Researcher: The target is Tail protein.

Target sequence: MAQIGNFGSMITFEVSANRMLPLTDMKRTVSGRWKKHNIIGSSPRSEFQGADTDETTVTIILSAEHGIRPRQMIERLEAAAKSGLVDYLVIGGRRIGNSKVYISSMSEEWDCIWNRGELVKATINITFSEYT

Starting minibinder: SGVEKVVKSFIKRLEEALEAKDKKALREIFDEMDEYFNNGGAKAFGKAFKASPKATKKYRNLAFDIEDLVEDMEALLN

Predicted complex (target, then binder):
């Protein structure tokens, strides 16, 4: 059974090549925010300001090579990126991070090739950023 | 002119052959597409695709039309 993830109800991720968005990579960044206070007559002191916002980047390949019809897939991805949707990101049956996220950036890299009916291939990188 | 007209011609011919369920025409059109794209057509298409954001939108849709029609052809020939 293919691995299933989602971003709210707008995007469904799957390892299968046929009907869903094949997820090929995921990277996550976690950090804290710090503030330095300068105190007259002593060493500066650092104060923890809270966790910094987490970011998760996923990579998706869109191609007709495996019977995928990427028109609906790319349109749904672009709509989600423009929607302002704030929701949970779930990958591998597990909520990613502790907070809802939004798409902070999406990039598309297109290659035009011919391979027995496949004419274009897209590499799509989506960055999800923690909402507050 | 150029690559846009060639690709639109393939799309129209595929649509007509699919509607007629003309398997021989479908195979002939696919062979012609294969020859065209393998002999400089894909490079010409890619250049036109990347010429501007407006061109990218247009040529992306043309590529999807070709790919959808080829998938429909394969389903019929299966």
């Amino acid at each position: 059974m293919a691995q299933i993830g989602n971003f709210g109800s707008m995007i469904t991720f799957e390892v299968s090549a046929n009907r869903m968005l094949p997820l090929t990579d995921m990277k996550r960044t976690v950090s804290g925010r710090w503030k330095k206070h300068n105190i007259i007559g002593s060493s500066p002191r650092s104060e923890f300001q809270g966790a910094d916002t987490d970011e998760t980047t996923v990579t998706i390949i869109l191609s007709a090579e495996h019977g995928i019809r990427p028109r609906q897939m790319i349109e749904r991805l672009e709509a989600a990126a423009k929607s302002g949707l704030v929701d949970y990101l779930v990958i591998g049956g597990r909520r990613i991070g502790n907070s809802k996220v939004y798409i902070s950036s999406m990039s598309e890299e297109w290659d035009c090739i011919w391979n027995r009916g496949e004419l274009v291939k897209a590499t799509i990188n989506i960055t999800f950023s923690e909402y507050t | 002119s150029g690559v846009e007209k060639v690709v639109k011609s393939f799309i129209k011919r595929l649509e007509e052959a699919l509607e007629a369920k003309d398997k021989k025409a479908l195979r002939e059109i696919f062979d012609e597409m294969d020859e065209y794209f393998n002999n400089g057509g894909a490079k010409a298409f890619g250049k036109a695709f990347k010429a501007s954001p407006k061109a990218t939108k247009k040529y992306r849709n043309l590529a999807f039309d070709i790919e959808d029609l080829v998938e429909d052809m394969e389903a019929l020939l299966n």

All structures and effects on binding are computed predictions, not measurements.

What do p.Arg60Tyr and p.Glu71Asp do to affinity? Binder Arg60 touches target Ile74 and Trp110 and forms salt bridges with Glu78 and Glu108; binder Glu71 touches target Arg69.

Modeller: They lower predicted affinity sharply. Tyr60 keeps only Trp110, and binder Phe64 also loses Ile74, while Asp71 pairs with Arg69. That new salt bridge probably cannot offset leaving the target's glutamates without their positive partner.

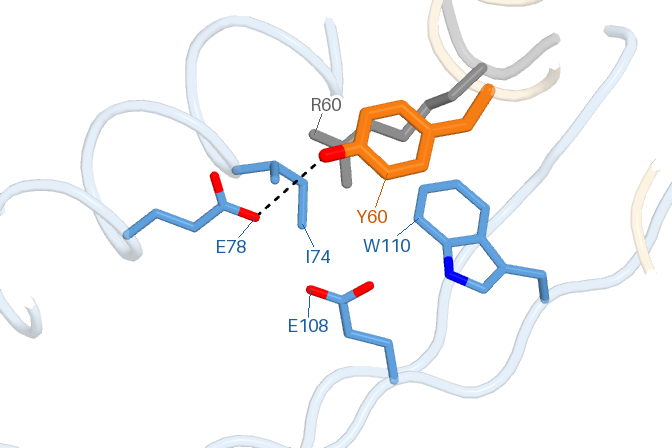
The p.Arg60Tyr site, with the old side chain gray, the new one orange, and target Ile74, Glu78, Glu108 and Trp110 blue. Dashes in these pictures mark polar contacts in a single prediction; only those that persist from model to model count as bonds in the text.

Researcher: Is p.Phe30Lys with p.Asp34Lys an upgrade or a downgrade? Binder Phe30 rests against target Trp114 and Arg116, and binder Asp34 hydrogen-bonds to that tryptophan.

Modeller: A large predicted downgrade, with no reliable placement of the binder. The lysines may be repelled by Arg116, besides removing an aromatic contact and a hydrogen-bond acceptor.

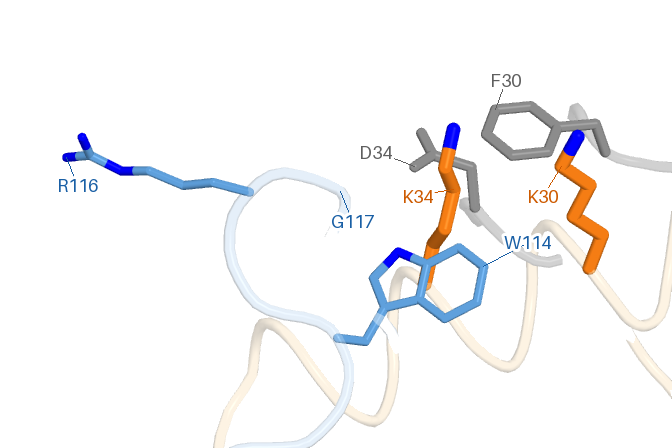
Substitutions p.Phe30Lys and p.Asp34Lys beside target Trp114, Arg116 and Gly117.

Researcher: Do p.Phe64Leu and p.Glu67Val compromise recognition? Binder Phe64 contacts target Pro70, Arg71, Ile74, Trp110 and Val120. Binder Glu67 touches target Ala64 and Glu118 and hydrogen-bonds to the backbone of Leu119 and Val120.

Modeller: Yes, predicted recognition suffers. Leu64 retains only Arg71 and Trp110, and Val67 merely grazes the target. Binder Phe49 and Arg60 lose target Val120 and Ile74, respectively. Both replacements may be too small to fill their sites.

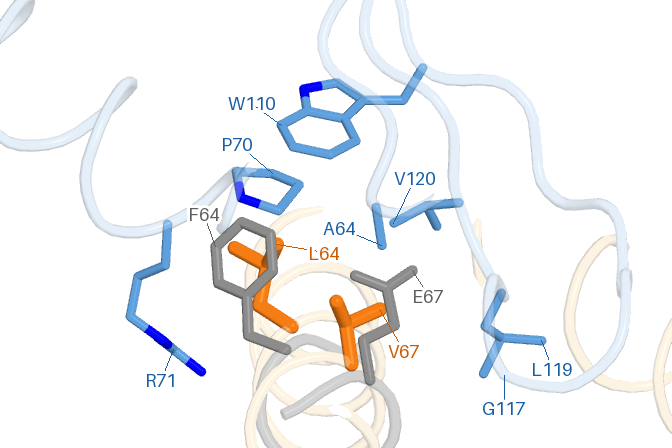
Substitutions p.Phe64Leu and p.Glu67Val near target Ala64, Pro70, Arg71 and Trp110.

Researcher: What do p.Asp34Met and p.Asn61Gln do to binding? Binder Asp34 hydrogen-bonds to target Trp114, while binder Asn61 brushes target Arg71.

Modeller: They greatly weaken predicted binding, and the complex becomes uncertain. Methionine is a poor hydrogen-bond acceptor, which may matter, but the glutamine's effect cannot be separated.

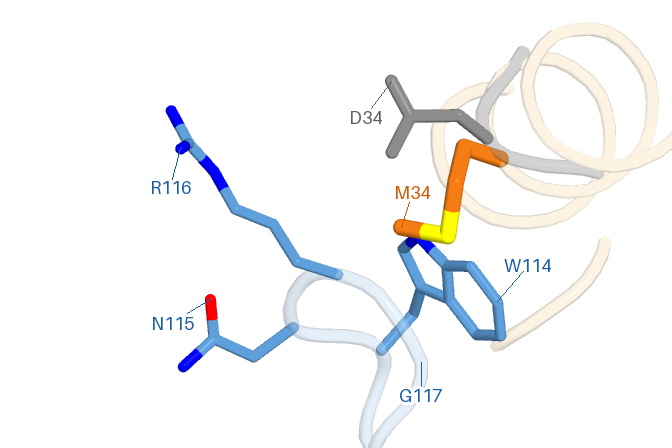
Substitution p.Asp34Met, overlaid on the working design's pose, near target Trp114 and Arg116.

Researcher: Give me a call on p.Phe45Ala with p.Lys50Asn: keep, cut, or indifferent? In binder helix 3, Phe45 contacts target Cys112 and Leu119, and the lysine skims target Trp110 and Asp111.

Modeller: Cut; modelled binding is much worse. Ala45 reaches only Cys112, Asn50 has no stable contact, and binder Arg60 loses target Ile74. Removing the ring probably uncovers hydrophobic surface at Leu119.

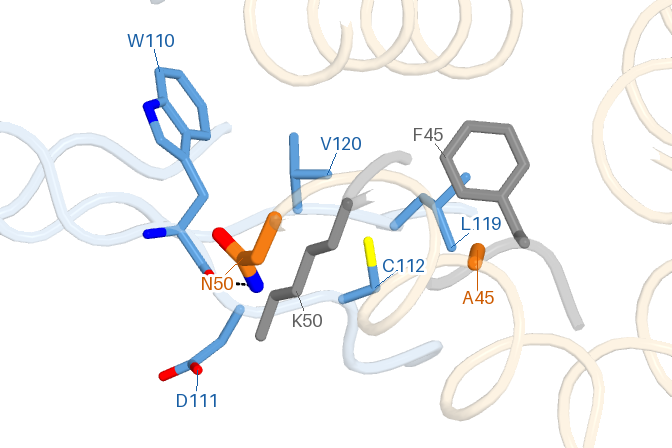
Substitutions p.Phe45Ala and p.Lys50Asn with target Trp110, Asp111, Cys112 and Leu119.

Researcher: Will the target be bound less tightly after p.Ala63Ser and p.Glu67Pro? Binder Ala63 sits against target Leu119 and Val120, whose backbone hydrogen-bonds to binder Glu67.

Modeller: Yes, far less tightly in the prediction, and no dependable arrangement emerges. Proline likely distorts binder helix 4, while serine brings a hydroxyl to a nonpolar patch.

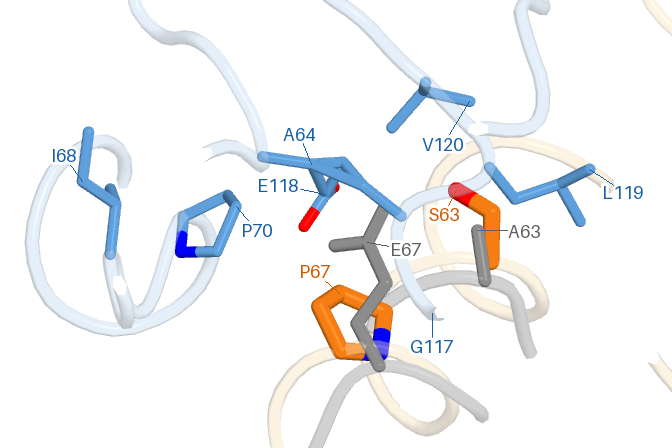
Substitutions p.Ala63Ser and p.Glu67Pro facing target Glu118, Leu119 and Val120.

Researcher: How do p.Asn38Val and p.Asp68Glu affect affinity? Binder Asn38 lightly touches target Trp114, and binder Asp68 forms a salt bridge with target Arg71.

Modeller: They raise predicted affinity, and both enter the working design. Val38 still only grazes Trp114, while Glu68 keeps the bridge and also reaches target Arg69. Binder Asp34 gains a bridge to target Arg116, and binder Glu71 meets target Gly67. Glutamate's extra length may help, though neither substitution is tested alone.

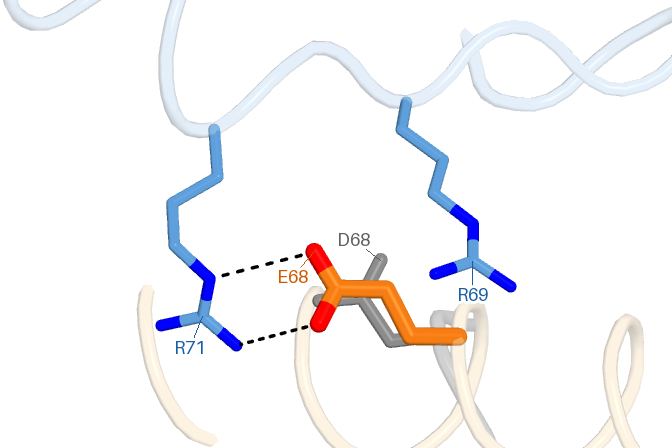
Substitution p.Asp68Glu beside target Arg69 and Arg71.

Researcher: Upgrade or downgrade for p.Phe30Glu with p.Phe64Glu? The first binder ring lies on target Trp114 and Arg116, the second on the patch around target Pro70, Trp110 and Val120.

Modeller: A severe predicted downgrade, leaving the binder's position unresolved. Burying carboxylates against these surfaces probably costs more than the nearby arginines repay.

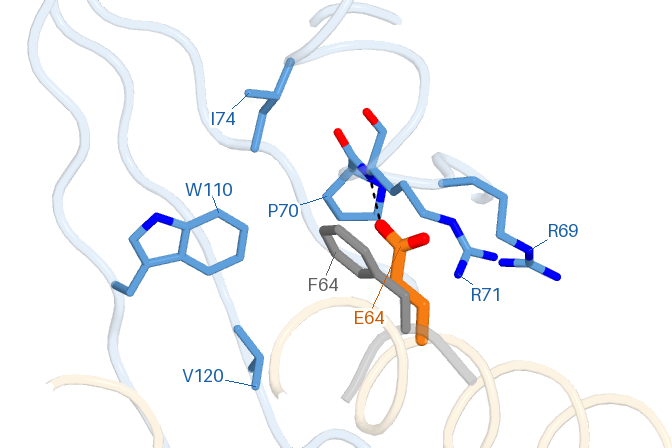
Substitution p.Phe64Glu among target Pro70, Arg71, Ile74, Trp110 and Val120.

Researcher: Is recognition compromised by p.Phe30Tyr and p.Ala63Met? Binder Phe30 meets target Trp114 and Arg116; binder Ala63 meets target Leu119 and Val120.

Modeller: Yes, predicted recognition is badly compromised, with no trustworthy complex. Methionine may be too bulky where alanine fits, although the tyrosine hydroxyl could also interfere.

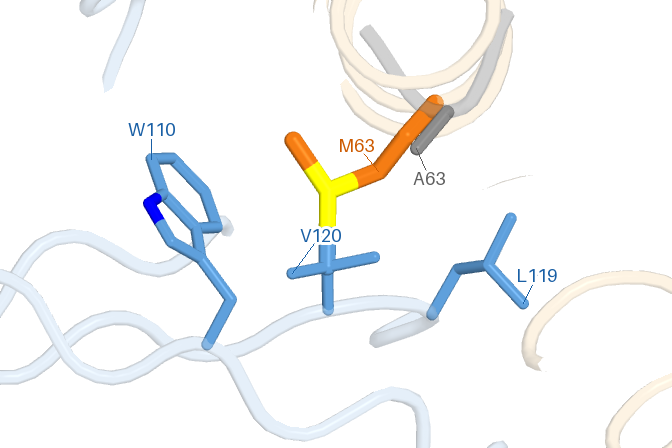
Substitution p.Ala63Met with target Trp110, Leu119 and Val120.

Researcher: What happens to binding with p.Glu67Val and p.Glu68Asp? Binder Glu67 touches target Ala64, Glu118 and Leu119 alongside its backbone hydrogen bonds; binder Glu68 engages target Arg69 and Arg71.

Modeller: Predicted binding weakens. Val67 makes only glancing contacts, Asp68 keeps Arg71 but loses Arg69, and the bridge from binder Asp34 to target Arg116 disappears. Shorter reach at both positions is a plausible cause.

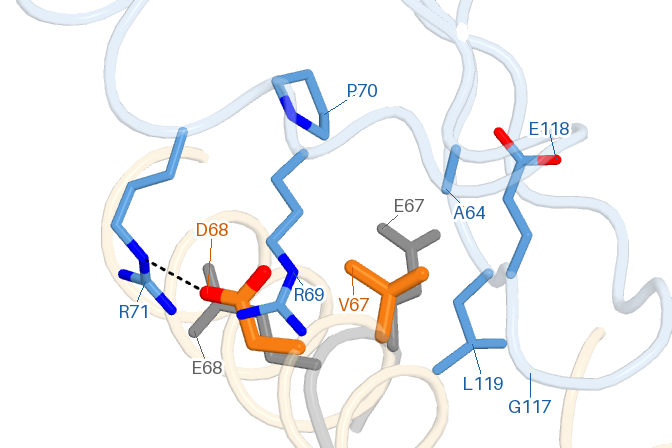
Substitutions p.Glu67Val and p.Glu68Asp near target Ala64, Arg69, Arg71 and Glu118.

Researcher: Keep, cut, or indifferent on p.Ala63Ser with p.Glu68Asn? Binder Ala63 nestles against target Leu119 and Val120; binder Glu68 touches target Arg69 and pairs with Arg71.

Modeller: Cut; computed binding drops steeply, and the docking is uncertain. Asparagine cannot form a salt bridge, and serine may again suit its hydrophobic neighbours poorly.

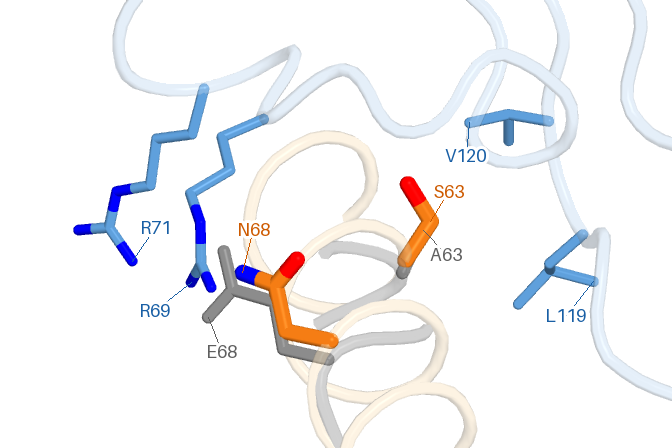
Substitutions p.Ala63Ser and p.Glu68Asn with target Arg69, Arg71, Leu119 and Val120.

Researcher: Is the target held less tightly after p.Phe30Glu and p.Arg60His? Binder Phe30 covers target Trp114 and Arg116, and binder Arg60 bridges to target Glu78 and Glu108.

Modeller: Yes, the predicted hold is much weaker, with no clear binding geometry. Histidine is probably too short and too weakly charged to replace arginine, and glutamate removes the aromatic face at position 30.

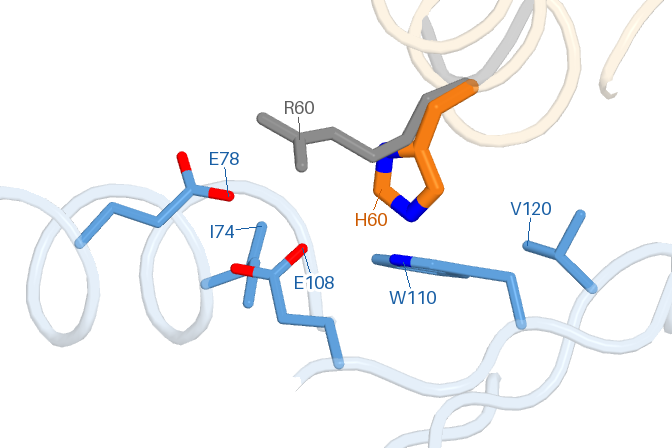
Substitution p.Arg60His, overlaid on the working design's pose, near target Glu78, Glu108 and Trp110.

Researcher: What do p.Lys50Arg and p.Ala63Ile do to affinity? Binder Lys50 now hydrogen-bonds to the backbone of target Trp110, and binder Ala63 contacts target Leu119 and Val120.

Modeller: They lower predicted affinity greatly, and the new contacts cannot be assigned. Branched isoleucine may crowd a snug site, though arginine could share the blame.

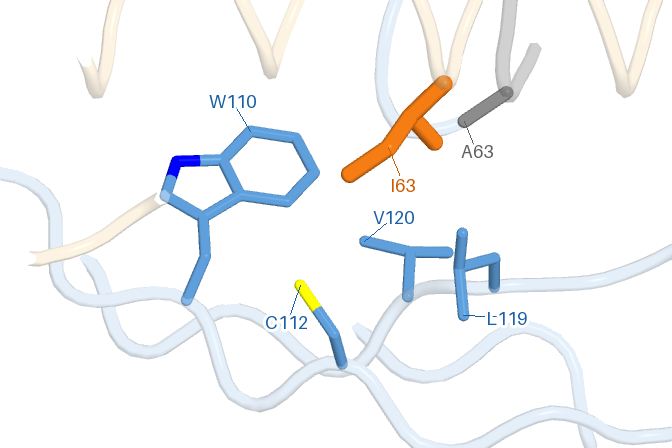
Substitution p.Ala63Ile beside target Trp110, Cys112, Leu119 and Val120.

Researcher: Is the design with p.Phe30Tyr and p.Phe64Glu an upgrade or a downgrade? Binder Phe30 leans on target Trp114 and Arg116, and binder Phe64 on the patch around target Trp110.

Modeller: A major predicted downgrade, without a settled pose. A charge in that largely hydrophobic patch is the likelier problem, but the tyrosine's role remains unresolved.

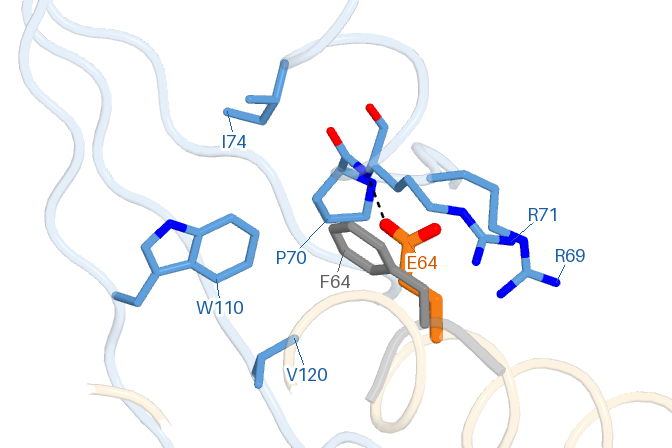
Substitution p.Phe64Glu facing target Pro70, Arg71, Trp110 and Val120.

Researcher: Do p.Ala20Lys and p.Asn61Asp compromise recognition? Ala20, in binder helix 1, has no persistent target contact, and binder Asn61 just reaches target Arg71.

Modeller: No, predicted recognition is about the same, and neither is carried forward. Lys20 stays off the interface. Asp61 bridges to Arg71 but lies near target Glu75, so attraction and repulsion may cancel.

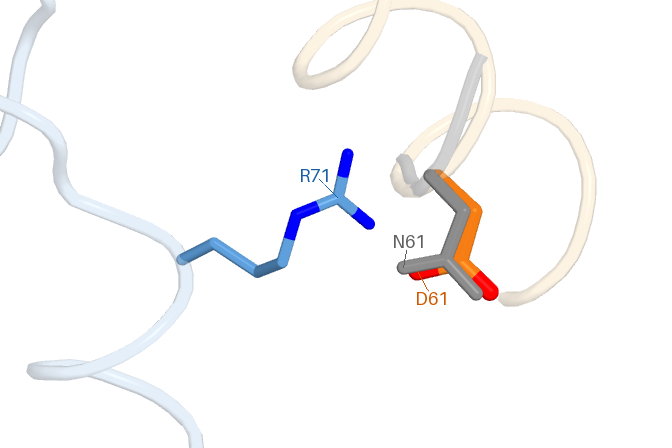
Substitution p.Asn61Asp beside target Arg71.

Researcher: What do p.Phe64Tyr and p.Glu67Leu do to binding? Binder Phe64 contacts target Pro70, Arg71, Ile74, Trp110 and Val120. Binder Glu67 touches target Ala64, Glu118 and Leu119 and hydrogen-bonds to the target backbone.

Modeller: They strengthen predicted binding, and both join the working design. Tyr64 keeps the ring's partners except Ile74. Leu67 gives up the hydrogen bonds and lies against target Ala64, Pro70 and Glu118. Binder Glu71 and Asp72 lose target Gly67 and Arg69, respectively. The contacts alone do not explain the gain; leucine may fill space that valine cannot while being easier to bury than glutamate, or tyrosine may contribute.

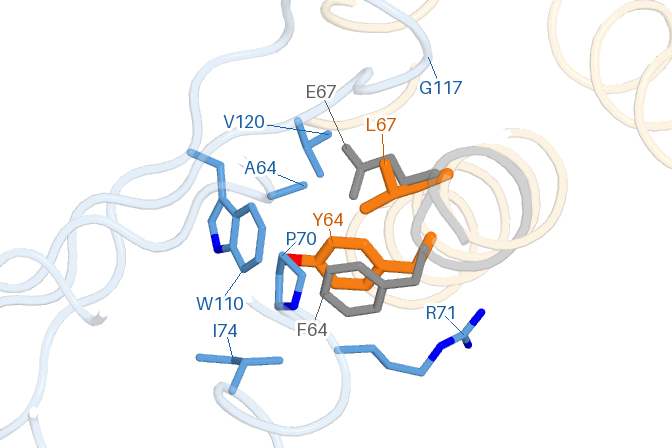
Substitutions p.Phe64Tyr and p.Glu67Leu among target Ala64, Pro70, Arg71, Trp110 and Val120.

Researcher: Your call on p.Asp34Lys with p.Tyr64Leu: keep, cut, or indifferent? Binder Asp34 hydrogen-bonds to target Trp114; binder Tyr64 touches target Pro70, Arg71, Trp110 and Val120.

Modeller: Cut; predicted binding is far worse, with no convincing placement. Lysine may repel target Arg116, and leucine probably covers less of the patch than a ring does.

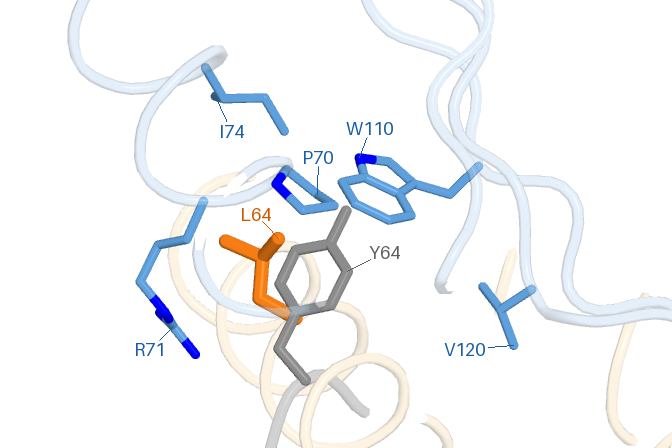
Substitution p.Tyr64Leu near target Pro70, Arg71, Trp110 and Val120.

Researcher: Will binding be less tight after p.Phe37Ile and p.Gly46Val? Binder Phe37 lies against target Trp114 and Leu119, and binder Gly46 grazes target Cys112.

Modeller: Yes, it is expected to be much looser, and the interface is poorly defined. Isoleucine may not span both partners, and valine may not fit in glycine's place.

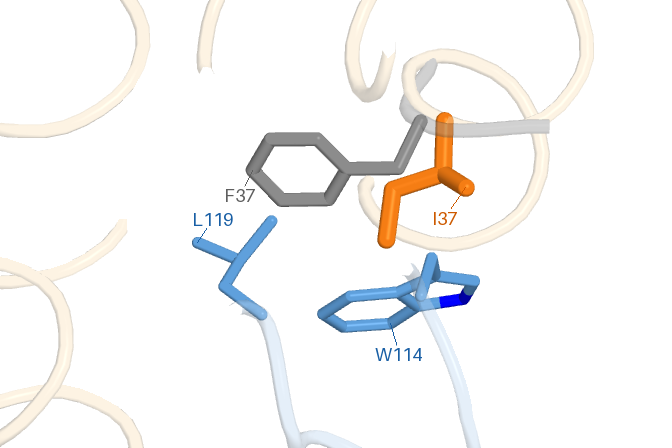
Substitution p.Phe37Ile, overlaid on the working design's pose, with target Trp114 and Leu119.

Researcher: Which design comes out best overall?

Modeller: The one carrying p.Asn38Val, p.Phe64Tyr, p.Glu67Leu and p.Asp68Glu. It is predicted to bind better than the start, with a confidently modelled interface.

Final sequence: SGVEKVVKSFIKRLEEALEAKDKKALREIFDEMDEYFVNGGAKAFGKAFKASPKATKKYRNLAYDILELVEDMEALLN

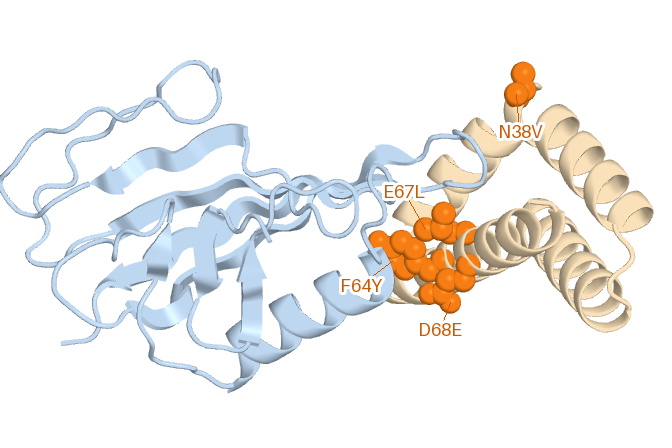
The final complex, with the target pale blue, the binder pale orange, and side chains that differ from the start as orange spheres.

Researcher: What does this target want from a binder?

Modeller: The predictions favor hydrophobic contacts bordered by complementary charges, though paired substitutions make each position's preference an inference. Binder Phe30, Met33 and Phe37 cover target Trp114, with binder Asp34 accepting a hydrogen bond. Binder Phe45 and Phe49 extend the aromatic surface over target Trp110, Cys112, Leu119 and Val120.

On binder helix 4, they favor a small alanine at 63, an aromatic ring at 64, and leucine at 67 when paired with Tyr64. Binder Arg60 complements target Glu78 and Glu108, while binder Asp65 and Glu68 complement target Arg71.

They argue against charges at binder positions 30 and 64, lysine or methionine at 34, shrinking the interface rings, replacing Arg60, bulk or polarity at 63, and valine or proline at 67.